# Mutating an antibody Fv against an MmcQ/YjbR family protein

The target was a bacterial DNA-binding protein of the MmcQ/YjbR family.

Target sequence: MPTSKQILNKLRRICLSYPDAEESETWGKPHFRVKNKIFCGFGEEEDGTPVIGFKLSMAHQKKVIARSGFWKAPYVGKHGWVSMDASKIKDWKKVEAFVDESFRLIAPKRTLAKLED

Starting Fv, with VH and VL each numbered sequentially: VH: QVQLQQSGGGLVQPGGSMKIFCAASGFNFKYARMDWVRQSPEKGLEWVAEIDRLSGKLETYYAESVKGRFTITRDDSKSRMSLQMNSLRAEDTGIYYCSGKYGFITYWGQGTTVTVSS VL: DIQLTQTPLSLPVSLGDQASISCRSSQSLDESDALTVLHWYLQKPGQSPKLLIYKASTRASGVPDRFSGSGSGTDFTLKISSVEAEDLGVYFCSQDLNNITFGGGTKLEIK

Structure prediction before any mutation:
């Protein structure tokens, strides 16, 4: 079972590979921001379960939260935010895809232009 | 421009102590994972210690060969990391590099030589 | 700790030759499509190591096309399609799945 250190390090590699991305903390929880807007977060539930948060389109959120290990984020869930149980991630390519969608929904057009070849 | 500038080092007798330093600029040091890696002819590149921010806390990790003798610390307000080395042994001799990881990018300092010899 | 074994330890070449360097891990570095944490560094004489390839196959910024990385699981390869004088030095693989570890190095040198 991966540790919180291992999970957060993998998430950092993914998130900080995006243009203008930065890590910050809000109330002790790591967040990844693009031009000061959060596109991905890492934290723990009260029982110690590691959790990754990201924003999806509303239609995609509906599909994803029907699956085991995903739920609508508290408070911000009406805006497409999803929480994911990170303790049992088997496929980090899916996490990469979720982060990519979140970044593209959040980042300004000038930043998104830096992704194009 | 990212720079990791190292200082300290030199000759010390077995059983002695030494502190080495790494000053960072050009990146968000507070959230970087910082490591010490040493190099010797006998062992090549060897990870020594790590200091990272994990869920709002600084956490430290040490190679078994240095645990209990070395202490890694960081001062985020000064963008500086240090390694206190106590009870030094001949096998601790080498070039000590600080390194910083931010995403997939790894930055390295220029290296500081530590020689433990009678 | 995850052990990385590099072969060969020394690789004499002529300029223009293809070079191939192997790194074998004692355990898998990419479990279940996990993010591969195998990296390659080049250390030239008198210099610190510099990142060459990360995630097994992605070239770092400024690294020429003649460098390519491949592999997964426990077996990884760095290839140089046509060796140039500036490529000489010691190559290290590293992994960052758990505690960082390094391979023993491969010295690329002129015959």
């Amino acid at each position: 079972m991966p540790t919180s250190k291992q999970i957060l390090n993998k998430l950092r590699r993914i998130c900080l590979s995006y243009p203008d991305a930065e890590e910050s903390e809000t109330w002790g929880k790591p967040h990844f921001r693009v031009k000061n807007k959060i596109f991905c977060g890492f934290g723990e539930e009260e029982d110690g379960t590691p959790v990754i948060g990201f924003k999806l389109s509303m239609a995609h959120q509906k599909k994803v939260i029907a699956r085991s290990g995903f739920w609508k984020a508290p408070y911000v869930g009406k805006h497409g935010w999803v929480s994911m149980d990170a303790s049992k991630i088997k496929d980090w390519k899916k996490v990469e895809a979720f982060v990519d969608e979140s970044f593209r929904l959040i980042a300004p057009k000038r930043t998104l232009a830096k992704l194009e070849d | 421009q990212v720079q990791l500038q190292q200082s300290g080092g030199g000759l010390v007798q077995p059983g002695g102590s030494m502190k080495i330093f790494c000053a960072a600029s050009g990146f968000n040091f507070k959230y970087a994972r910082m490591d010490w890696v040493r190099q010797s002819p006998e062992k090549g590149l060897e990870w020594v210690a790590e200091i990272d921010r994990l869920s709002g806390k600084l956490e430290t990790y040490y190679a078994e060969s240095v645990k209990g003798r070395f202490t890694i610390t960081r001062d985020d307000s000064k963008s500086r990391m240090s390694l206190q080395m106590n009870s030094l042994r001949a096998e601790d001799t080498g070039i000590y590099y600080c390194s910083g990881k931010y995403g997939f990018i790894t930055y390295w300092g220029q290296g500081t030589t530590v020689t433990v010899s009678s | 700790d995850i052990q990385l074994t590099q072969t060969p330890l020394s690789l004499p070449v002529s300029l223009g030759d293809q070079a191939s360097i192997s790194c074998r891990s004692s355990q898998s570095l990419d479990e279940s499509d996990a993010l591969t944490v195998l990296h390659w560094y080049l250390q030239k004489p008198g210099q610190s190591p510099k990142l060459l390839i990360y995630k097994a196959s992605t070239r770092a910024s400024g690294v020429p096309d003649r460098f390519s990385g491949s592999g997964s699981g426990t077996d990884f390869t760095l290839k140089i399609s046509s060796v140039e004088a500036e490529d000489l030095g010691v190559y290290f693989c590293s992994q960052d799945l758990n505690n960082i570890t390094f391979g023993g190095g491969t010295k690329l040198e002129i015959k």

All structures and binding outcomes here were predicted from modeled complexes, not measured.

## 1. VH G56→K

VH G56, in CDR-H2, hydrogen-bonded through its backbone to target E25. In the computational screen, lysine here was predicted to weaken binding sharply, and the starting design remained the template. The mutant had no reliable docking arrangement. Although a positive charge might suit E25, the loop probably needed glycine's small size or backbone freedom.

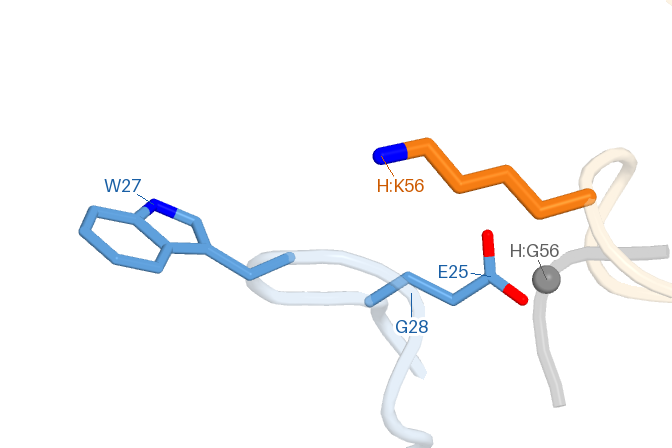
VH G56→K overlaid on the template's pose by target E25, W27 and G28, with the old side chain gray, the new one orange and target residues blue. These views use one predicted model apiece and draw its polar contacts as dashes; some don't hold up in repeat predictions, and the text doesn't count them.

## 2. VH Y31→D + F104→V

VH Y31 in CDR-H1 lay along target strand residues E23, S24 and E25, while VH F104 in CDR-H3 rested against target R13. Predicted binding fell far below the template's, and no convincing complex emerged. Aspartate beside glutamates invites repulsion, and valine offers arginine much less surface than a ring does, but either mutation could have been responsible.

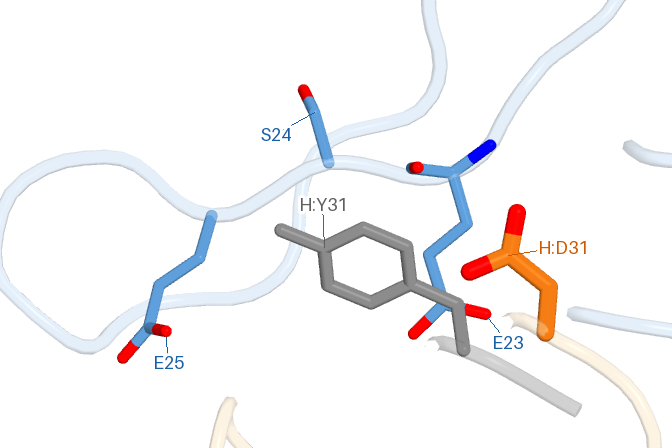
VH Y31→D with target E23, S24 and E25.

## 3. VL S32→T

VL S32, in CDR-L1, only grazed target K90 and D91. With threonine, the binding outlook was strongly negative, and the model could not place the Fv with confidence. Branching may have disturbed the loop, but such faint contacts did not explain so large an effect.

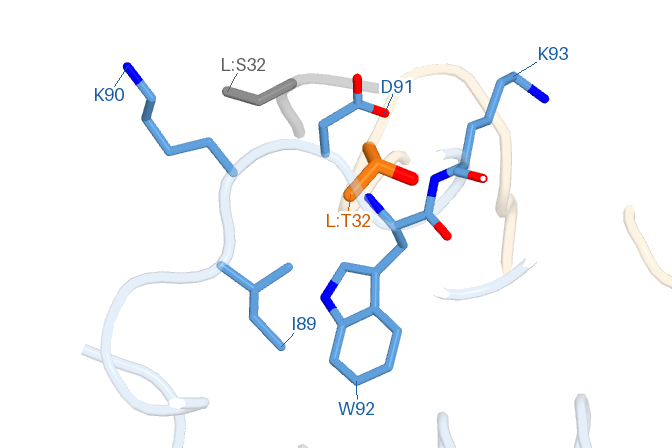
VL S32→T overlaid on the template's pose near target K90, D91 and W92.

## 4. VL N98→D

VL N98, in CDR-L3, hydrogen-bonded to Q6 on the target's first helix. Making it aspartate sent predicted binding steeply down and left the pose uncertain. Aspartate keeps the shape but gains a charge and cannot donate a side-chain hydrogen bond, so the site apparently preferred a neutral amide.

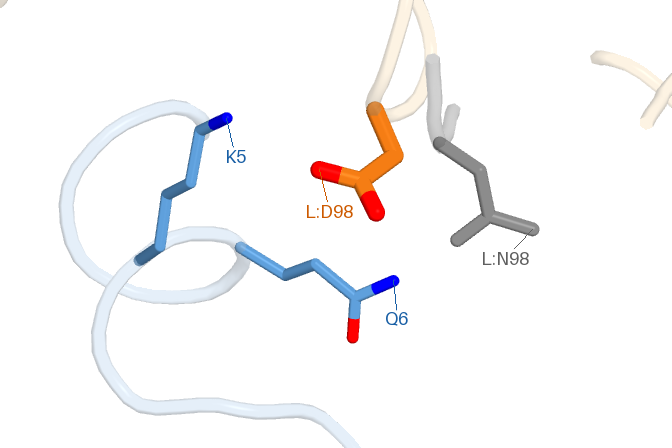
VL N98→D with target K5 and Q6.

## 5. VH D52→N

VH D52, in CDR-H2, formed a salt bridge with target R12. The predicted consequence of asparagine was a large loss in complex formation, with no dependable binding mode. Since the two side chains are nearly the same size, the negative charge was probably what this basic helix required.

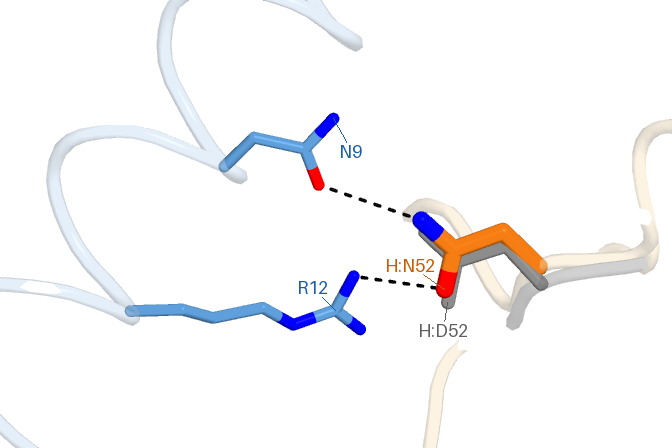
VH D52→N with target N9 and R12.

## 6. VH R53→Q + VL A34→D

VH R53 in CDR-H2 made a backbone hydrogen bond with target R12, and VL A34 in CDR-L1 brushed target W92. The pair was predicted to weaken binding greatly, and the docking became unreliable. Glutamine may have unsettled CDR-H2, or aspartate may have sat poorly near the tryptophan ring; the effects could not be separated.

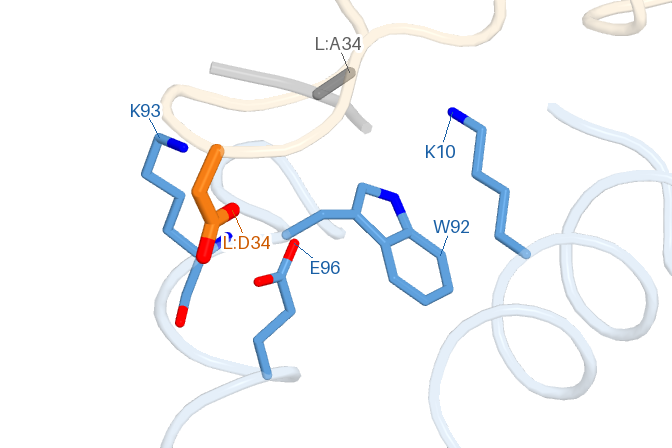
VL A34→D overlaid on the template's pose near target K10, W92, K93 and E96.

## 7. VH G56→R

This mutant returned to the glycine whose backbone bonded to target E25. With arginine, modeled binding was far below the template's, again without a trustworthy pose. Together with the lysine result, this suggested that the position could not accommodate a long, basic side chain.

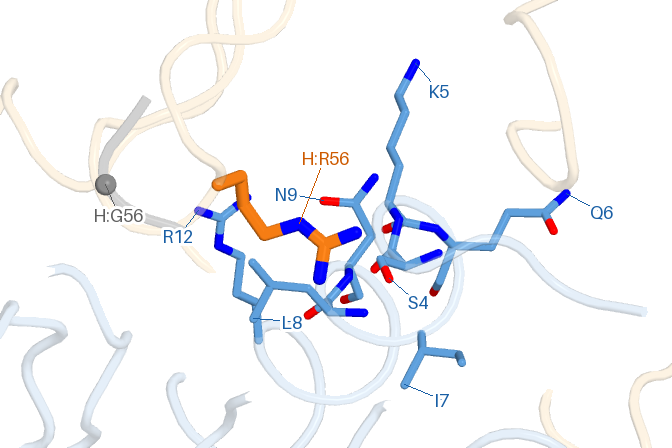
VH G56→R overlaid on the template's pose near target K5, L8, N9 and R12.

## 8. VH S55→F

VH S55, in CDR-H2, made only glancing contact with target L8, E25, G28 and P30. The binding outlook for phenylalanine was positive, and this mutant became the template.

The ring packed against target S4 and the strand residues P30, F42, G43 and E44. Elsewhere, VH Y102 gained a hydrogen bond to the backbone of target E23, and VH R33 no longer sat close to the like-charged target R13. The ring most likely filled a partly hydrophobic hollow that serine had left open.

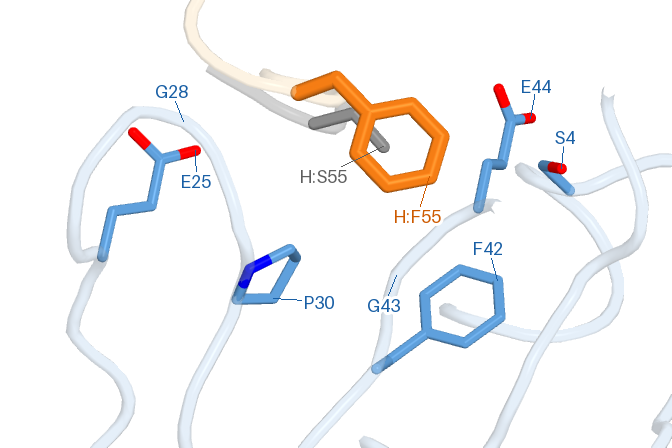
VH S55→F with target S4, P30, F42, G43 and E44.

## 9. VH R33→Q + K101→R

Neither VH R33 in CDR-H1 nor VH K101 in CDR-H3 had a persistent target contact in the template. Changing both raised predicted binding, and both were carried forward.

VH Q33 hydrogen-bonded to target K5, while VH R101 came near target R13, a seemingly unfavorable pairing of charges. Putting a neutral partner in place of a cation near the basic helix may have helped, but neither mutation was tested alone.

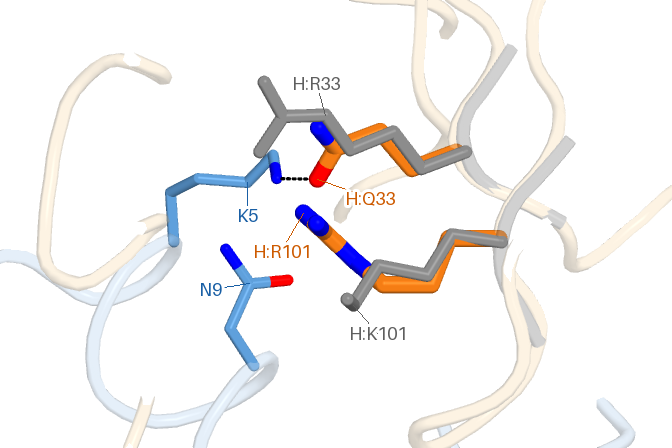
VH R33→Q + K101→R with target K5 and N9.

## 10. VH G103→A

VH G103, in CDR-H3, lightly touched target R12, R13 and L16. Alanine brought a large predicted loss, and the complex no longer had a well-defined arrangement. Even a methyl group may have crowded the helix, or the loop may have needed a conformation that favors glycine.

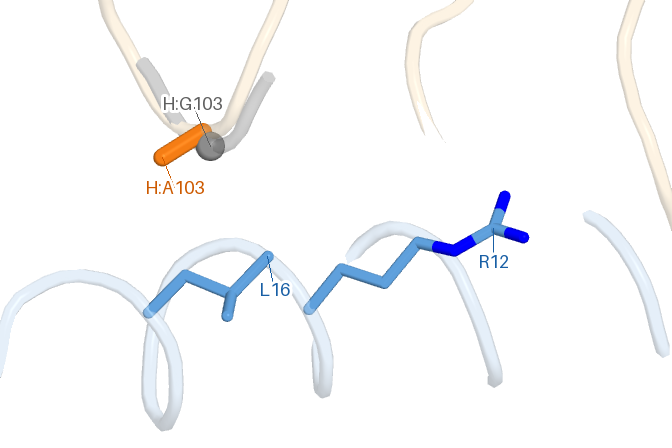
VH G103→A with target R12 and L16.

## 11. VH F104→W

VH F104 packed against target R13. Tryptophan was predicted to leave binding about the same, so the template kept phenylalanine.

The indole preserved that packing and added hydrogen bonds to target S17 and the backbone of R13. VL D33 gained contact with target K93, but VL A34 lost target E96 and VL L35 lost target W92. The local gains were plausibly offset by the shift in CDR-L1.

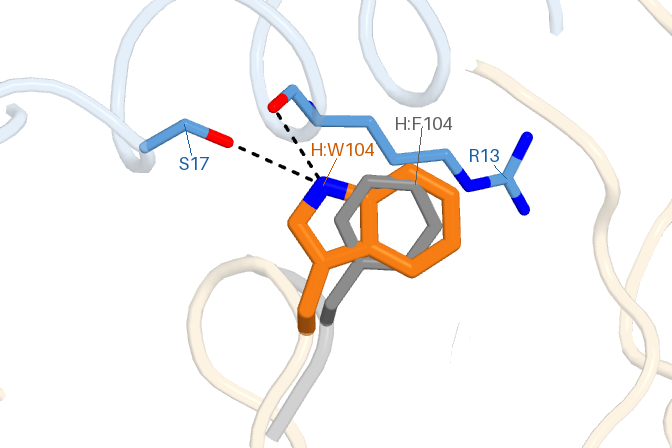
VH F104→W with target R13 and S17.

## 12. VH D52→G + R53→K

In this template, VH D52 formed salt bridges with target K5 and R12, and VH R53 lay against target E25. Predicted binding for the double mutant was far down, and it was set aside.

VH G52 had no lasting contact, while VH K53 made a backbone hydrogen bond with target R12. VH Q33 moved from target K5 to N9 and R12, and VH Y31 lost its bond to the backbone of target E25. Removing the carboxylate was a likely cause, as with VH D52→N, though the lysine may have contributed.

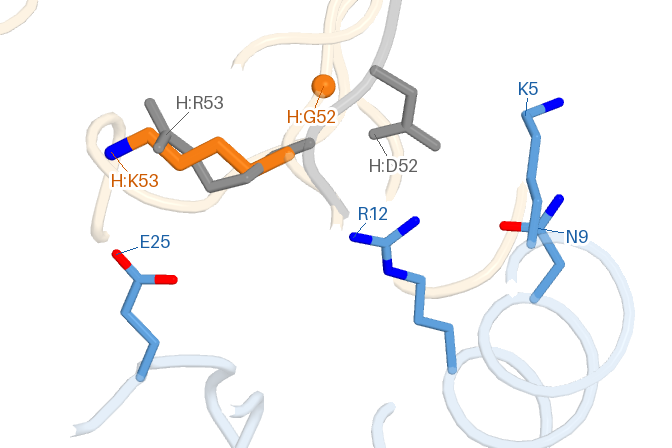
VH D52→G + R53→K with target K5, N9, R12 and E25.

## 13. VL L35→D

VL L35, in CDR-L1, nestled among target K10, R13, I14 and W92. The binding outlook with aspartate was strongly negative.

The new residue held none of those contacts, and several VH contacts rearranged. Despite the nearby positive charges, this patch seemed to call for a hydrophobic partner for its isoleucine, its tryptophan and the aliphatic stems of its lysine and arginine.

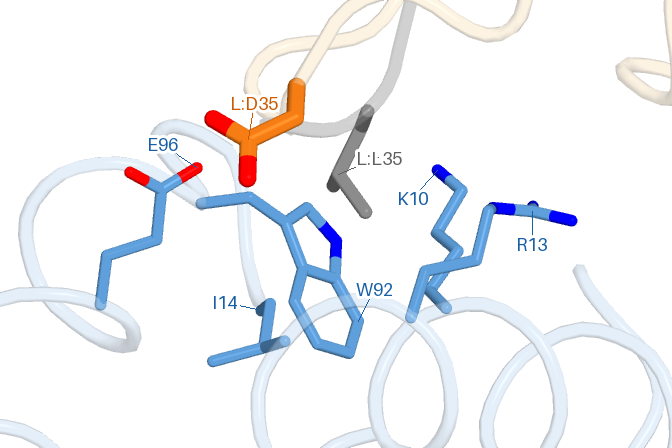
VL L35→D with target K10, R13, I14, W92 and E96.

## 14. VH Y31→N + Y102→F

VH Y31 covered target E23, S24 and E25 and bonded to the backbone of E25. VH Y102, in CDR-H3, packed against target L16 and bonded to the backbone of E23. Replacing both tyrosines made predicted binding drop sharply.

VH N31 retained only the contact with target S24, and VH F102 scarcely reached target L16. With both backbone bonds gone, the Fv probably lost much of its hold on the strand.

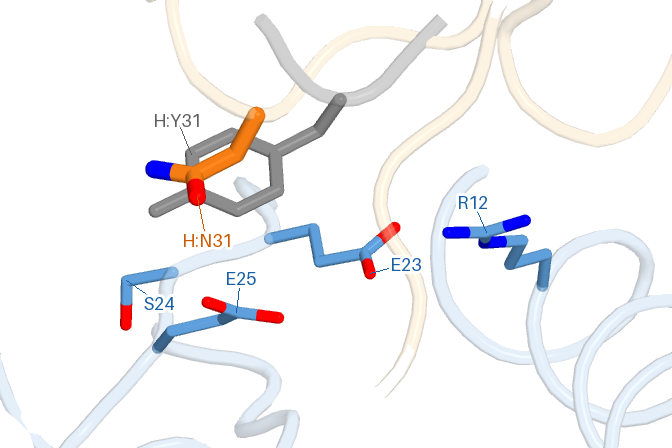
VH Y31→N with target R12, E23, S24 and E25.

## 15. VH Y102→F

Here only the hydroxyl of VH Y102 was removed, from the residue that spanned target L16 and E23. The result was a predicted loss, though smaller than the double mutant's.

The bond to target E23 disappeared and the L16 contact loosened, and a new salt bridge from VL E31 to target R13 did not compensate. The hydroxyl probably anchored the ring. The comparison also implied that VH Y31→N had carried a cost of its own.

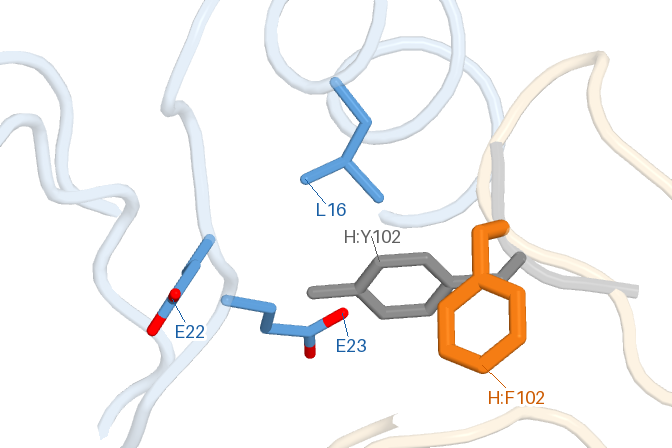
VH Y102→F with target L16, E22 and E23.

## 16. VH R53→G

VH R53 rested against target E25. Removing its side chain was predicted to weaken binding severely.

VH G53 made no consistent contact. VH F55 picked up target E25 and K29, but VH D52 lost its salt bridge to target R12, and VH L54 lost target S4. Arginine therefore seemed both to complement the glutamate and to hold CDR-H2 in position.

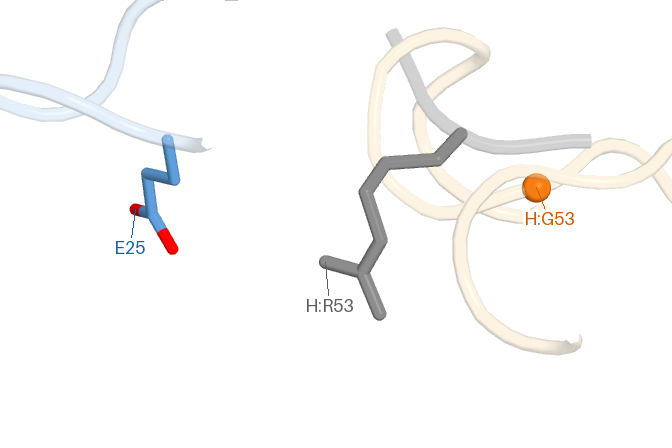
VH R53→G with target E25.

## 17. VL D30→S

VL D30, in CDR-L1, had no stable contact with the target. With serine, predicted binding rose above the template's, and the mutation was kept.

Serine made no stable contact either, but neighboring VL E31 now packed against target W92. Removing a charge from this acidic loop may have let it settle differently, though the contacts offered only an indirect explanation.

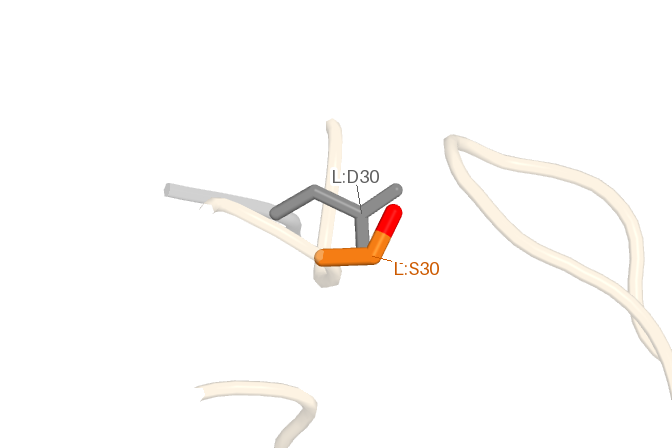
VL D30→S, with no target residue close enough to be drawn.

## What the target wants from a binder

The best design combined VH R33→Q + S55→F + K101→R with VL D30→S. It was predicted to bind far better than the start, through a confidently modeled interface.

Final sequence: VH: QVQLQQSGGGLVQPGGSMKIFCAASGFNFKYAQMDWVRQSPEKGLEWVAEIDRLFGKLETYYAESVKGRFTITRDDSKSRMSLQMNSLRAEDTGIYYCSGRYGFITYWGQGTTVTVSS VL: DIQLTQTPLSLPVSLGDQASISCRSSQSLSESDALTVLHWYLQKPGQSPKLLIYKASTRASGVPDRFSGSGSGTDFTLKISSVEAEDLGVYFCSQDLNNITFGGGTKLEIK

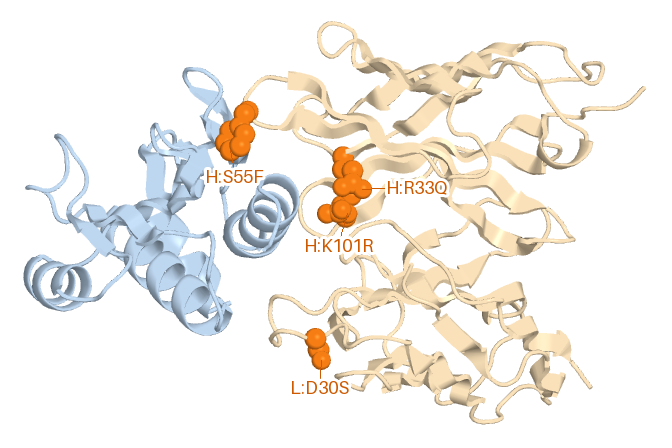
The final complex, with the target pale blue, the Fv pale orange and side chains that differ from the start as orange spheres.

Along the target's basic helix, the predictions favored an acid at VH 52 for K5 and R12, a neutral amide at VL 98 for Q6, and an aromatic ring at VH 104 for R13. VH E50 and VL D96 also formed salt bridges, with target K5 and R13 respectively, but were never varied. VH Q33 and R101 were supported only as a pair.

At the target's acidic E23–E25 strand, the models favored tyrosines at VH 31 and 102 for packing and backbone hydrogen bonds, and arginine at VH 53 for E25. They also favored hydrophobic side chains, with phenylalanine at VH 55 against target P30 and F42, and leucine at VL 35 against target I14 and W92. Just outside the interface, serine was preferred to aspartate at VL 30.

The predictions argued against enlarging the glycines at VH 56 and 103, neutralizing VH D52, stripping the side chain from VH R53 and, for less clear reasons, putting threonine at VL 32. They also disfavored aspartate at VL 35 or 98, where nearby positive charge was not enough to make an acid fit.